# Fitting an antibody to a helical face of an LprI-like domain

The surface this antibody covers is a patch of helices, dotted with arginines, on a lysozyme inhibitor LprI-like N-terminal domain-containing protein. The binder is an Fv, the paired variable domains of a heavy and a light chain, with residues numbered sequentially along each chain.

Target sequence: MKTMITLSIALGLAAAAASSATAQSQATMNANAAQELQRADRGLNSQYTTTMGRLSPASRTLLRTAQRTWISFRDQQCRFEASGVQGGSAYPMVHSTCLARLTTERTRQLRTLSQCQEGDLSCPR

Starting design: VH: EVQLQQSGPELEKPGASVKISCMASGYTFTEYDINWVKQSNGKSLEWIGNIFTIDDDTRYNQKFKDKATLTVDKSSSTAYMQLKSLTSEDSAVYYCARSLGLSQSQYLFDYWGQGTSVTVSS VL: DIVMTQSPATLSVTPGDRVSLSCRASQSVGTNLHWYQQKSHESPRLLIKYASESVIPSRFSGSGSGSDFTLSINSVEPEDVGVYYCQNTYSSPVTFGSGTKLEIK

Computed backbone of the complex, before any changes:
């Protein structure tokens, strides 16, 4: 009897501590992921403007069309990636982290295309 | 100066259709999207949809998907919205608006038309 | 859909007052929150983008992130009379608040 009571108290204390730490960490991680996405969106919009400024009218049309398709891809991909936590407390973090990752990668792609060297056949004009 | 000039007021019967125009000037029409917004009772604003001016790809608010049809005519730099099967609930002022940016910011409206009043009388 | 709640519905002030208009989102929108002004018999006009970026240098400033946002007017002038709308662009469909009407006494 005394051995069972001691074990129950120890398990109760451990469970309470774990629950508190998890709740704080998730709320902070959700907020951080949202802020990261905002920075990524602003970075992409800035880079898009820079890249467009280097393009002929015909090439701007091509990039604008590609970008509209890319937005749809990003949104659908991140809905898919976050589907395992749909309706859970971690969904905002997982979804926003996915969006930020794809947005940051797209920014890199557009930056490369704005900085490609003369003579590169794959450099848009 | 960027301008979006909309067609004049419409008075229609229930069950009819109406087509509102939005003529753009002062910028390259195919470099921006056109959006449509409904204003009810002089206050409530609702986004209807977005049209890509290059190839007519459209995205609708689900609420308006079966009510509104968005089109463009690139040669005249004009966007259109057709509202079908009109009811008194469709009586409102309708605005066209140009989108500024990308991603979520493609729905940020930097220039607006003057609005078109639609009145559906019974 | 993300519901945007604005308060107060009507704000009556004296010229020169500093005022604040509130906008709350039903879920986080980060900084994808924008402010429009609509004067009587006019179309809306973009004032603030991305919560705090002024479109035109003015007496208007925006603040907030996540779900709670404020539009501040440093010193209200008679020409500021109108309705102020917040707009969410975080997710589709994009949604507007119900507006705050600013009046001068």
């Amino acid at each position: 009897m005394k051995t069972m009571i001691t074990l129950s108290i120890a398990l109760g204390l451990a469970a309470a501590a774990a629950s508190s730490a998890t709740a704080q960490s998730q709320a902070t991680m959700n907020a951080n992921a949202a802020q990261e996405l905002q920075r990524a969106d602003r970075g992409l919009n800035s880079q898009y403007t820079t890249t467009m400024g280097r393009l002929s009218p015909a090439s701007r049309t091509l990039l604008r069309t590609a970008q509209r398709t890319w937005i749809s891809f990003r949104d659908q991909q991140c809905r898919f990636e976050a589907s395992g936590v749909q309706g859970g407390s971690a969904y905002p973090m997982v979804h926003s982290t996915c969006l930020a990752r794809l947005t940051t990668e797209r920014t890199r792609q557009l930056r490369t295309l704005s900085q490609c060297q003369e003579g590169d056949l794959s450099c848009p004009r | 100066e960027v301008q979006l000039q909309q067609s004049g007021p419409e008075l229609e019967k229930p069950g009819a259709s109406v087509k509102i125009s939005c003529m753009a000037s002062g910028y390259t029409f195919t470099e921006y999207d056109i959006n449509w917004v409904k204003q009810s009772n002089g206050k409530s604003l609702e986004w209807i949809g977005n049209i890509f001016t290059i190839d007519d790809d459209t995205r609708y608010n689900q609420k308006f998907k079966d009510k509104a049809t968005l089109t463009v005519d690139k040669s005249s730099s004009t966007a259109y919205m057709q509202l079908k099967s009109l009811t008194s609930e469709d009586s409102a002022v309708y605005y066209c608006a140009r989108s500024l940016g990308l991603s979520q910011s493609q729905y940020l409206f930097d220039y607006w038309g003057q609005g078109t009043s639609v009145t559906v009388s019974s | 859909d993300i519901v945007m709640t604005q308060s107060p519905a009507t704000l009556s002030v004296t010229p020169g007052d500093r005022v604040s208009l509130s906008c709350r989102a039903s879920q986080s929108v980060g900084t994808n929150l924008h402010w429009y002004q609509q004067k009587s018999h006019e179309s809306p006009r973009l004032l603030i983008k991305y919560a705090s970026e002024s479109v035109i240098p003015s007496r208007f400033s925006g603040s907030g992130s996540g779900s709670d946002f404020t539009l501040s007017i440093n010193s209200v002038e008679p020409e500021d009379v109108g309705v102020y709308y917040c707009q969410n662009t975080y997710s589709s469909p994009v949604t507007f608040g119900s507006g705050t009407k600013l009046e001068i006494k």

At the outset, heavy-chain E31, D33 and D57 form salt bridges with the target's R60, R64 and R68, while heavy-chain L102 rests on its Y48. The light chain reaches target Q38 and R42. All structures and binding outcomes here are computed, not measured.

## 1. Heavy-chain L102F + light-chain N32D

Under L102F + N32D, predicted affinity falls below that of the starting design. Heavy-chain L102 originally lies against target Y48, and light-chain N32 just grazes target Q38 and D41. The variant has no reliable pose. A rigid ring may fit poorly at Y48, or the new aspartate may repel D41, but the pair cannot tell us which.

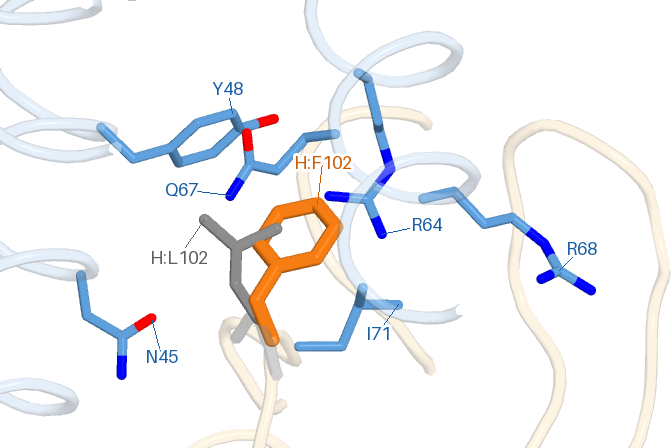
Heavy-chain L102F near target Y48, R64, Q67 and R68, with the old side chain gray, the new one orange and target residues blue. Each close-up shows one of several predicted models, with close polar atoms joined by dashes; only those that persist from model to model count as bonds in the text.

## 2. Light-chain G30N

Predicted binding by the G30N variant resembles that of the starting design. Glycine makes no lasting contact, whereas asparagine leans on target Q38. The pose also shifts: heavy-chain S105 gains a hydrogen bond to target D41, while heavy-chain D33 and N50 lose their links to target R68, among other changes. Gains and losses may simply cancel, and the original stays.

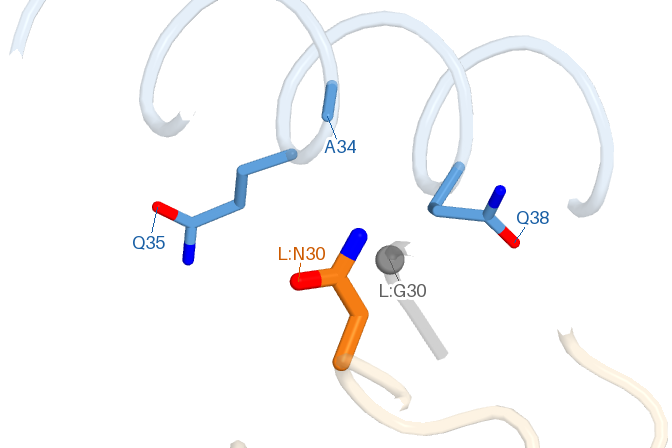
Light-chain G30N beside target A34, Q35 and Q38.

## 3. Heavy-chain R59E

Honestly, R59E looks like a big step backward in the predictions. That may be surprising, since heavy-chain R59 sits close to the like-charged target R68. But it also packs against that residue and hydrogen-bonds to its backbone and to target S72. With glutamate, the model finds no convincing pose. Those contacts may outweigh the repulsion, or another acid may be unwelcome near heavy-chain D57.

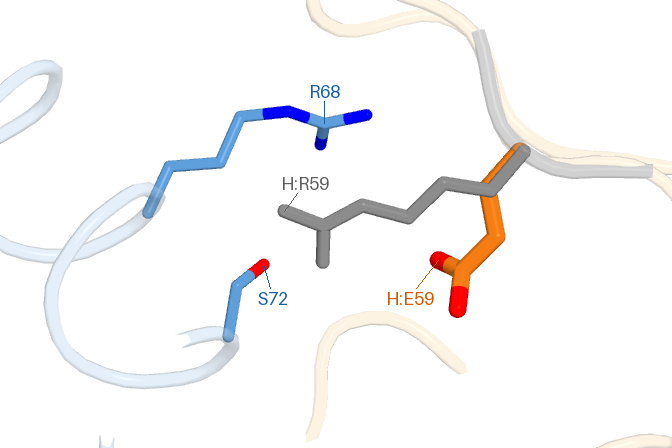
Heavy-chain R59E, laid onto the earlier design's pose, with target R68 and S72.

## 4. Heavy-chain S103E + light-chain T31W

The outcome of S103E + T31W for target engagement is a large predicted loss. Heavy-chain S103 only brushes target D41, L44, I71 and R74, and light-chain T31 hydrogen-bonds to target Q38. No dependable pose emerges afterward. Glutamate brings negative charge toward D41, and tryptophan replaces a small hydroxyl-bearing side chain with bulk. Either could be responsible.

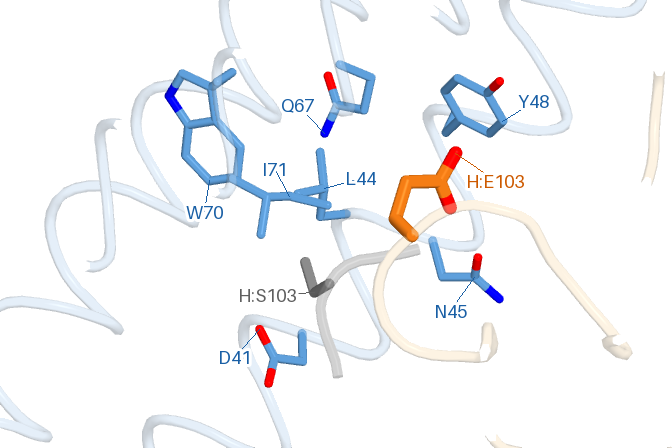
Heavy-chain S103E among target D41, L44, W70 and I71.

## 5. Heavy-chain L102Y + light-chain V29T

Here's what L102Y + V29T does to this binder: it lowers predicted affinity. The heavy-chain tyrosine keeps leucine's contact with target Y48 and adds packing and a backbone hydrogen bond to target Q67. Light-chain position 29 stays off the target either way.

Elsewhere, heavy-chain E31 loses its salt bridge to target R60, and heavy-chain D57 its backbone hydrogen bond to target R68. The local gain may come at the expense of the wider fit.

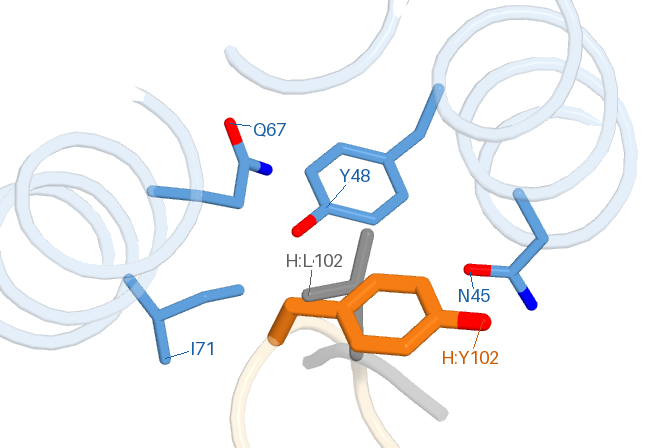
Heavy-chain L102Y with target N45, Y48, Q67 and I71.

## 6. Heavy-chain L102P + S103E

Under L102P + S103E, computed affinity drops sharply. These neighbors in the third heavy-chain binding loop start with leucine on target Y48 and serine at the edge of target D41, and the variant cannot be placed with confidence. Proline restricts the backbone and shortens the hydrophobic reach. S103E has now appeared in two large predicted losses, though never alone.

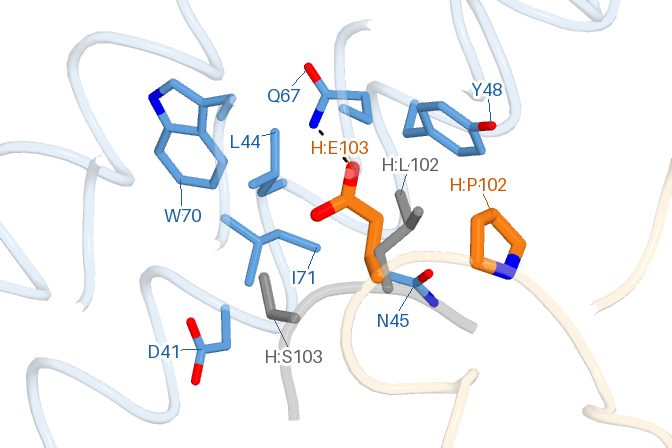
Heavy-chain L102P + S103E near target D41, L44, Y48 and I71.

## 7. Heavy-chain Y32I + F52Y

Predicted binding by the Y32I + F52Y variant trails far behind the starting design. Heavy-chain Y32 hydrogen-bonds to target R64 through its backbone, and heavy-chain F52 lies across target R64, T65 and R68. The variant's pose is too uncertain to read. A branched isoleucine might distort its loop, or the added hydroxyl might crowd the spot where phenylalanine fits.

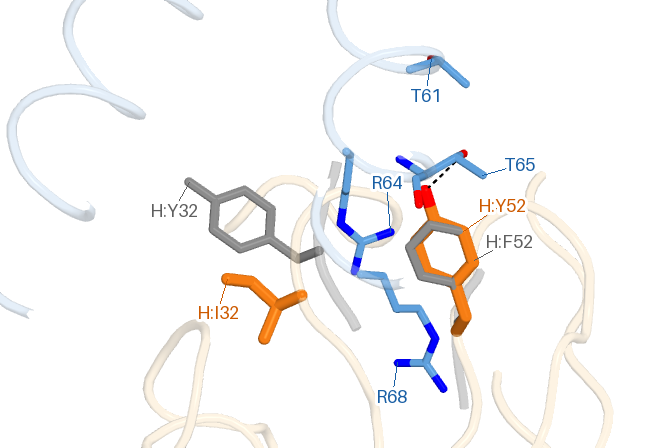
Heavy-chain Y32I + F52Y facing target T61, R64, T65 and R68.

## 8. Light-chain T31E

The T31E mutant looks like an improvement in predicted binding. Threonine's hydrogen bond to target Q38 gives way to a salt bridge with target R42, which already pairs with light-chain E53. The longer, negatively charged side chain seems well matched to that arginine.

The heavy chain adjusts too. Its L102 now packs against target R64, its Q106 hydrogen-bonds to target N45, and its L100 takes over from Y32 in making a backbone hydrogen bond to R64. This becomes the best design so far, and T31E carries forward.

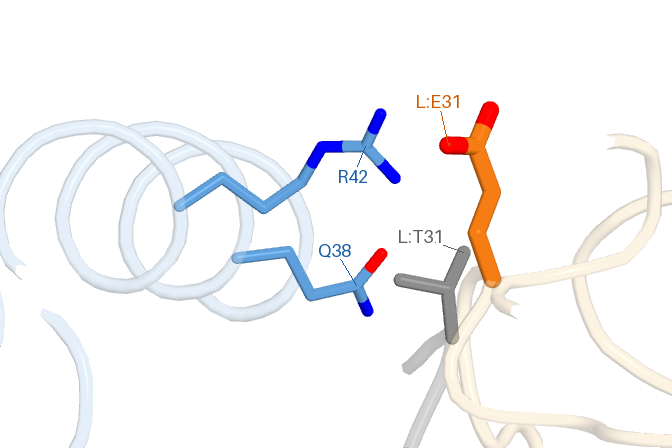
Light-chain T31E with target Q38 and R42.

## 9. Heavy-chain G101V

For engagement of the target, G101V brings a large predicted loss against the T31E design. Heavy-chain G101 hardly meets target R68, yet valine leaves the complex without a trustworthy pose. Direct contacts don't explain this. Glycine may allow a backbone shape that positions its neighbors, heavy-chain L100 and L102.

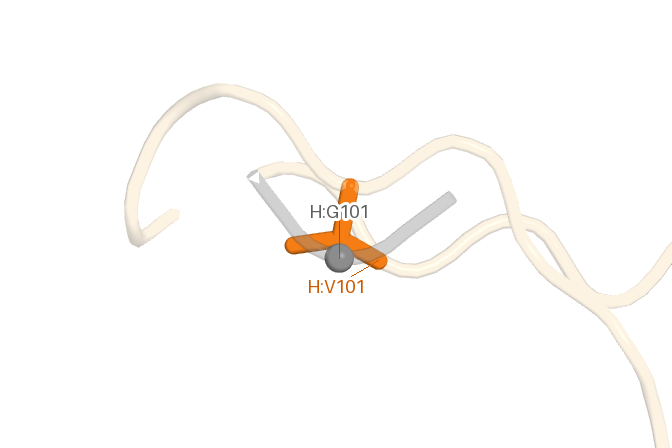
Heavy-chain G101V, with no target residue close enough to be drawn.

## 10. Heavy-chain L102W

Here's what L102W does: it lowers predicted affinity by a wide margin. In the best design so far, this heavy-chain leucine nestles among target Y48, R64, Q67 and R68. Tryptophan keeps Y48 and Q67 but trades the arginines for target L44 and N45.

Heavy-chain Q106 loses its hold on N45, and the backbone bond to R64 passes from heavy-chain L100 back to Y32. A new hydrogen bond from heavy-chain S103 to target D41 apparently cannot compensate. This lone swap suggests that leucine's shape suits the site better than a broad ring.

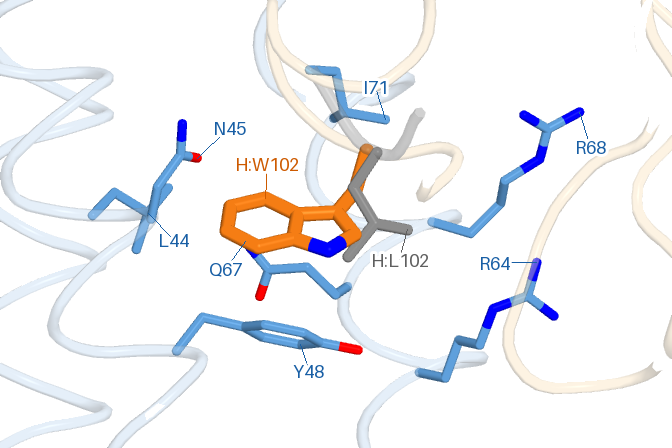
Heavy-chain L102W among target L44, N45, Y48, R64, Q67 and R68.

## 11. Heavy-chain T30Y + light-chain Y50W

Under T30Y + Y50W, modelled affinity moves downward. Heavy-chain position 30 keeps its backbone bond to target R64, and the tyrosine adds packing and a hydrogen bond with target T61. At light-chain position 50, tryptophan preserves the packing on target R42 and extends to target Q38. Both swaps add contacts, so the contacts leave this decline unexplained.

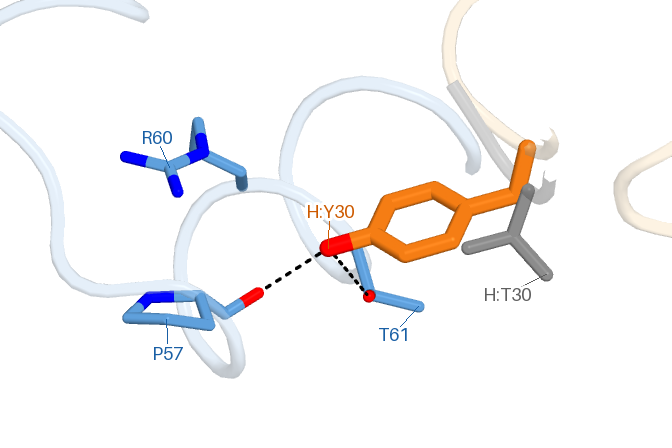
Heavy-chain T30Y near target P57, R60 and T61.

## 12. Heavy-chain D33Y + F52Y

Computed binding by the D33Y + F52Y variant falls far short of the best design so far. Heavy-chain D33 forms salt bridges with target R64 and R68, and heavy-chain F52 packs against both. The double tyrosine yields no credible pose. Losing the acid between two arginines is a plausible cause, but F52Y also featured in design 7 and may contribute.

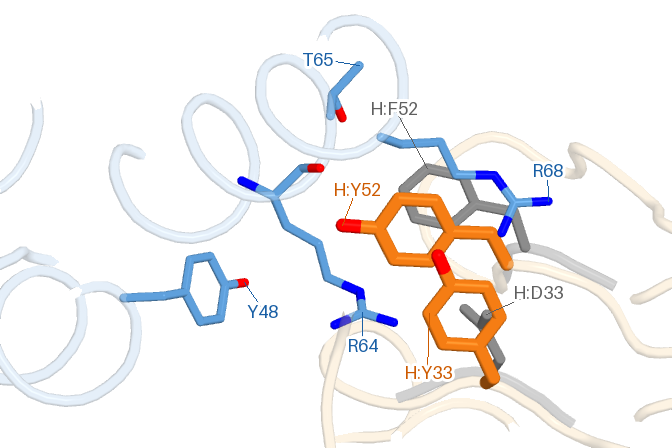
Heavy-chain D33Y + F52Y, laid onto the earlier design's pose, with target Y48, R64, T65 and R68.

## 13. Light-chain G30L + S91K

Honestly, G30L + S91K looks like a step forward in predicted affinity. Where glycine had no steady partner, leucine lies against target A34 and Q38, and neighboring light-chain N32 gains a hydrogen bond to Q38. Neither serine nor lysine at light-chain position 91 keeps contact with the target. Heavy-chain N50 and D57 lose hydrogen bonds to target R68, and heavy-chain F52 lets go of target T65.

Leucine may offer a hydrophobic fit that asparagine lacked in design 2, although an indirect effect of S91K remains possible. Both swaps join T31E in the best design so far.

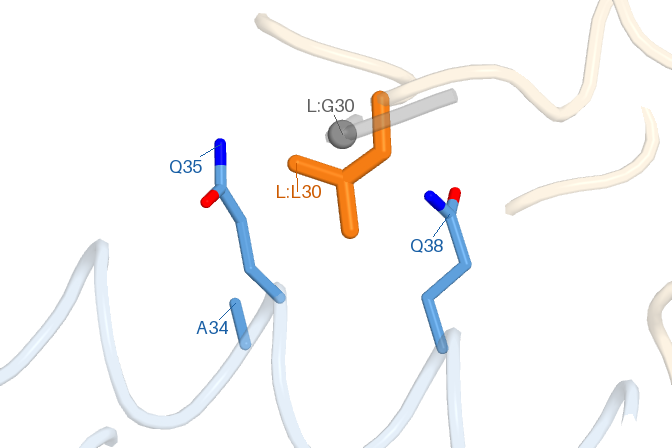
Light-chain G30L beside target A34, Q35 and Q38.

## 14. Heavy-chain R59G + L102H

The predicted outcome of R59G + L102H is a large loss. By now heavy-chain R59 merely sits near target R68, and glycine removes that like-charge encounter without adding a contact. Histidine retains target Y48 and makes backbone hydrogen bonds to target N45 and Q67, but gives up leucine's packing on target R64, Q67 and R68. The antibody adopts a different pose, and the two swaps' contributions cannot be separated.

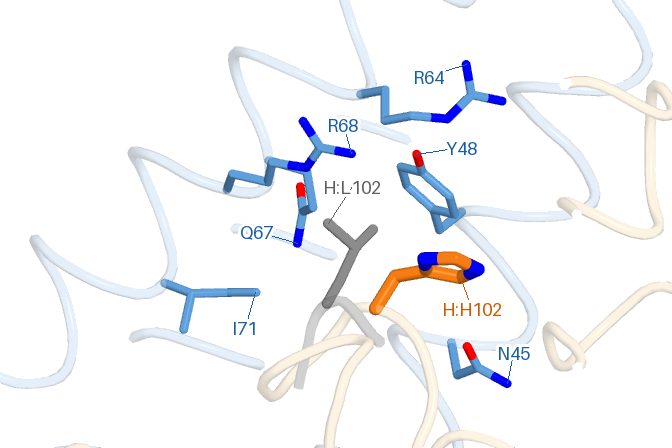
Heavy-chain L102H near target N45, Y48, R64, Q67 and R68.

## What this target wants

The best overall is design 13, carrying light-chain G30L + T31E + S91K. Its predicted binding is far better than the starting design's, with moderate confidence in the modelled interface.

Final design: VH: EVQLQQSGPELEKPGASVKISCMASGYTFTEYDINWVKQSNGKSLEWIGNIFTIDDDTRYNQKFKDKATLTVDKSSSTAYMQLKSLTSEDSAVYYCARSLGLSQSQYLFDYWGQGTSVTVSS VL: DIVMTQSPATLSVTPGDRVSLSCRASQSVLENLHWYQQKSHESPRLLIKYASESVIPSRFSGSGSGSDFTLSINSVEPEDVGVYYCQNTYKSPVTFGSGTKLEIK

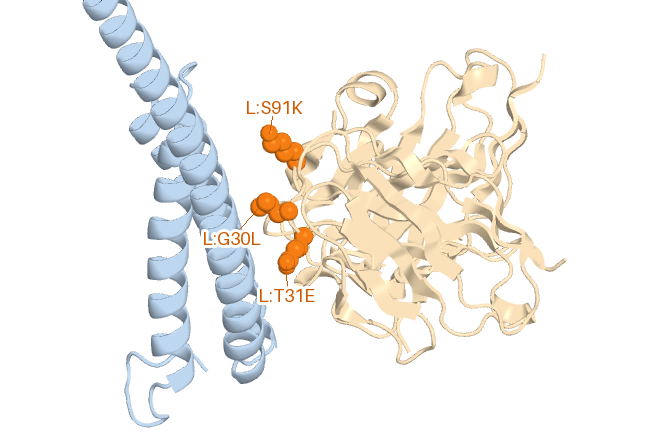
The final complex, with the target pale blue, the binder pale orange and side chains that differ from the start as orange spheres.

The predictions favor acids that meet the target's arginines: heavy-chain E31 at R60, D33 at R64 and D57 at R68, and light-chain E31 and E53 at R42. Of these, light-chain E31 has the support of a single swap. Hydrophobic packing fills in around them, with heavy-chain F52 on target R64 and R68, heavy-chain L100 and L102 on target Y48, and light-chain L30 on target A34 and Q38. Amides at heavy-chain Q106 and light-chain N32 supply hydrogen bonds to target N45 and Q38.

The predictions also favor keeping heavy-chain G101, L102 and R59. Every design that replaces one of them fares worse, though often with a second swap present. Be wary of acids near target D41, of flipping a charge just because it looks repulsive, and of larger aromatic rings, which here can add contacts while predicted binding falls.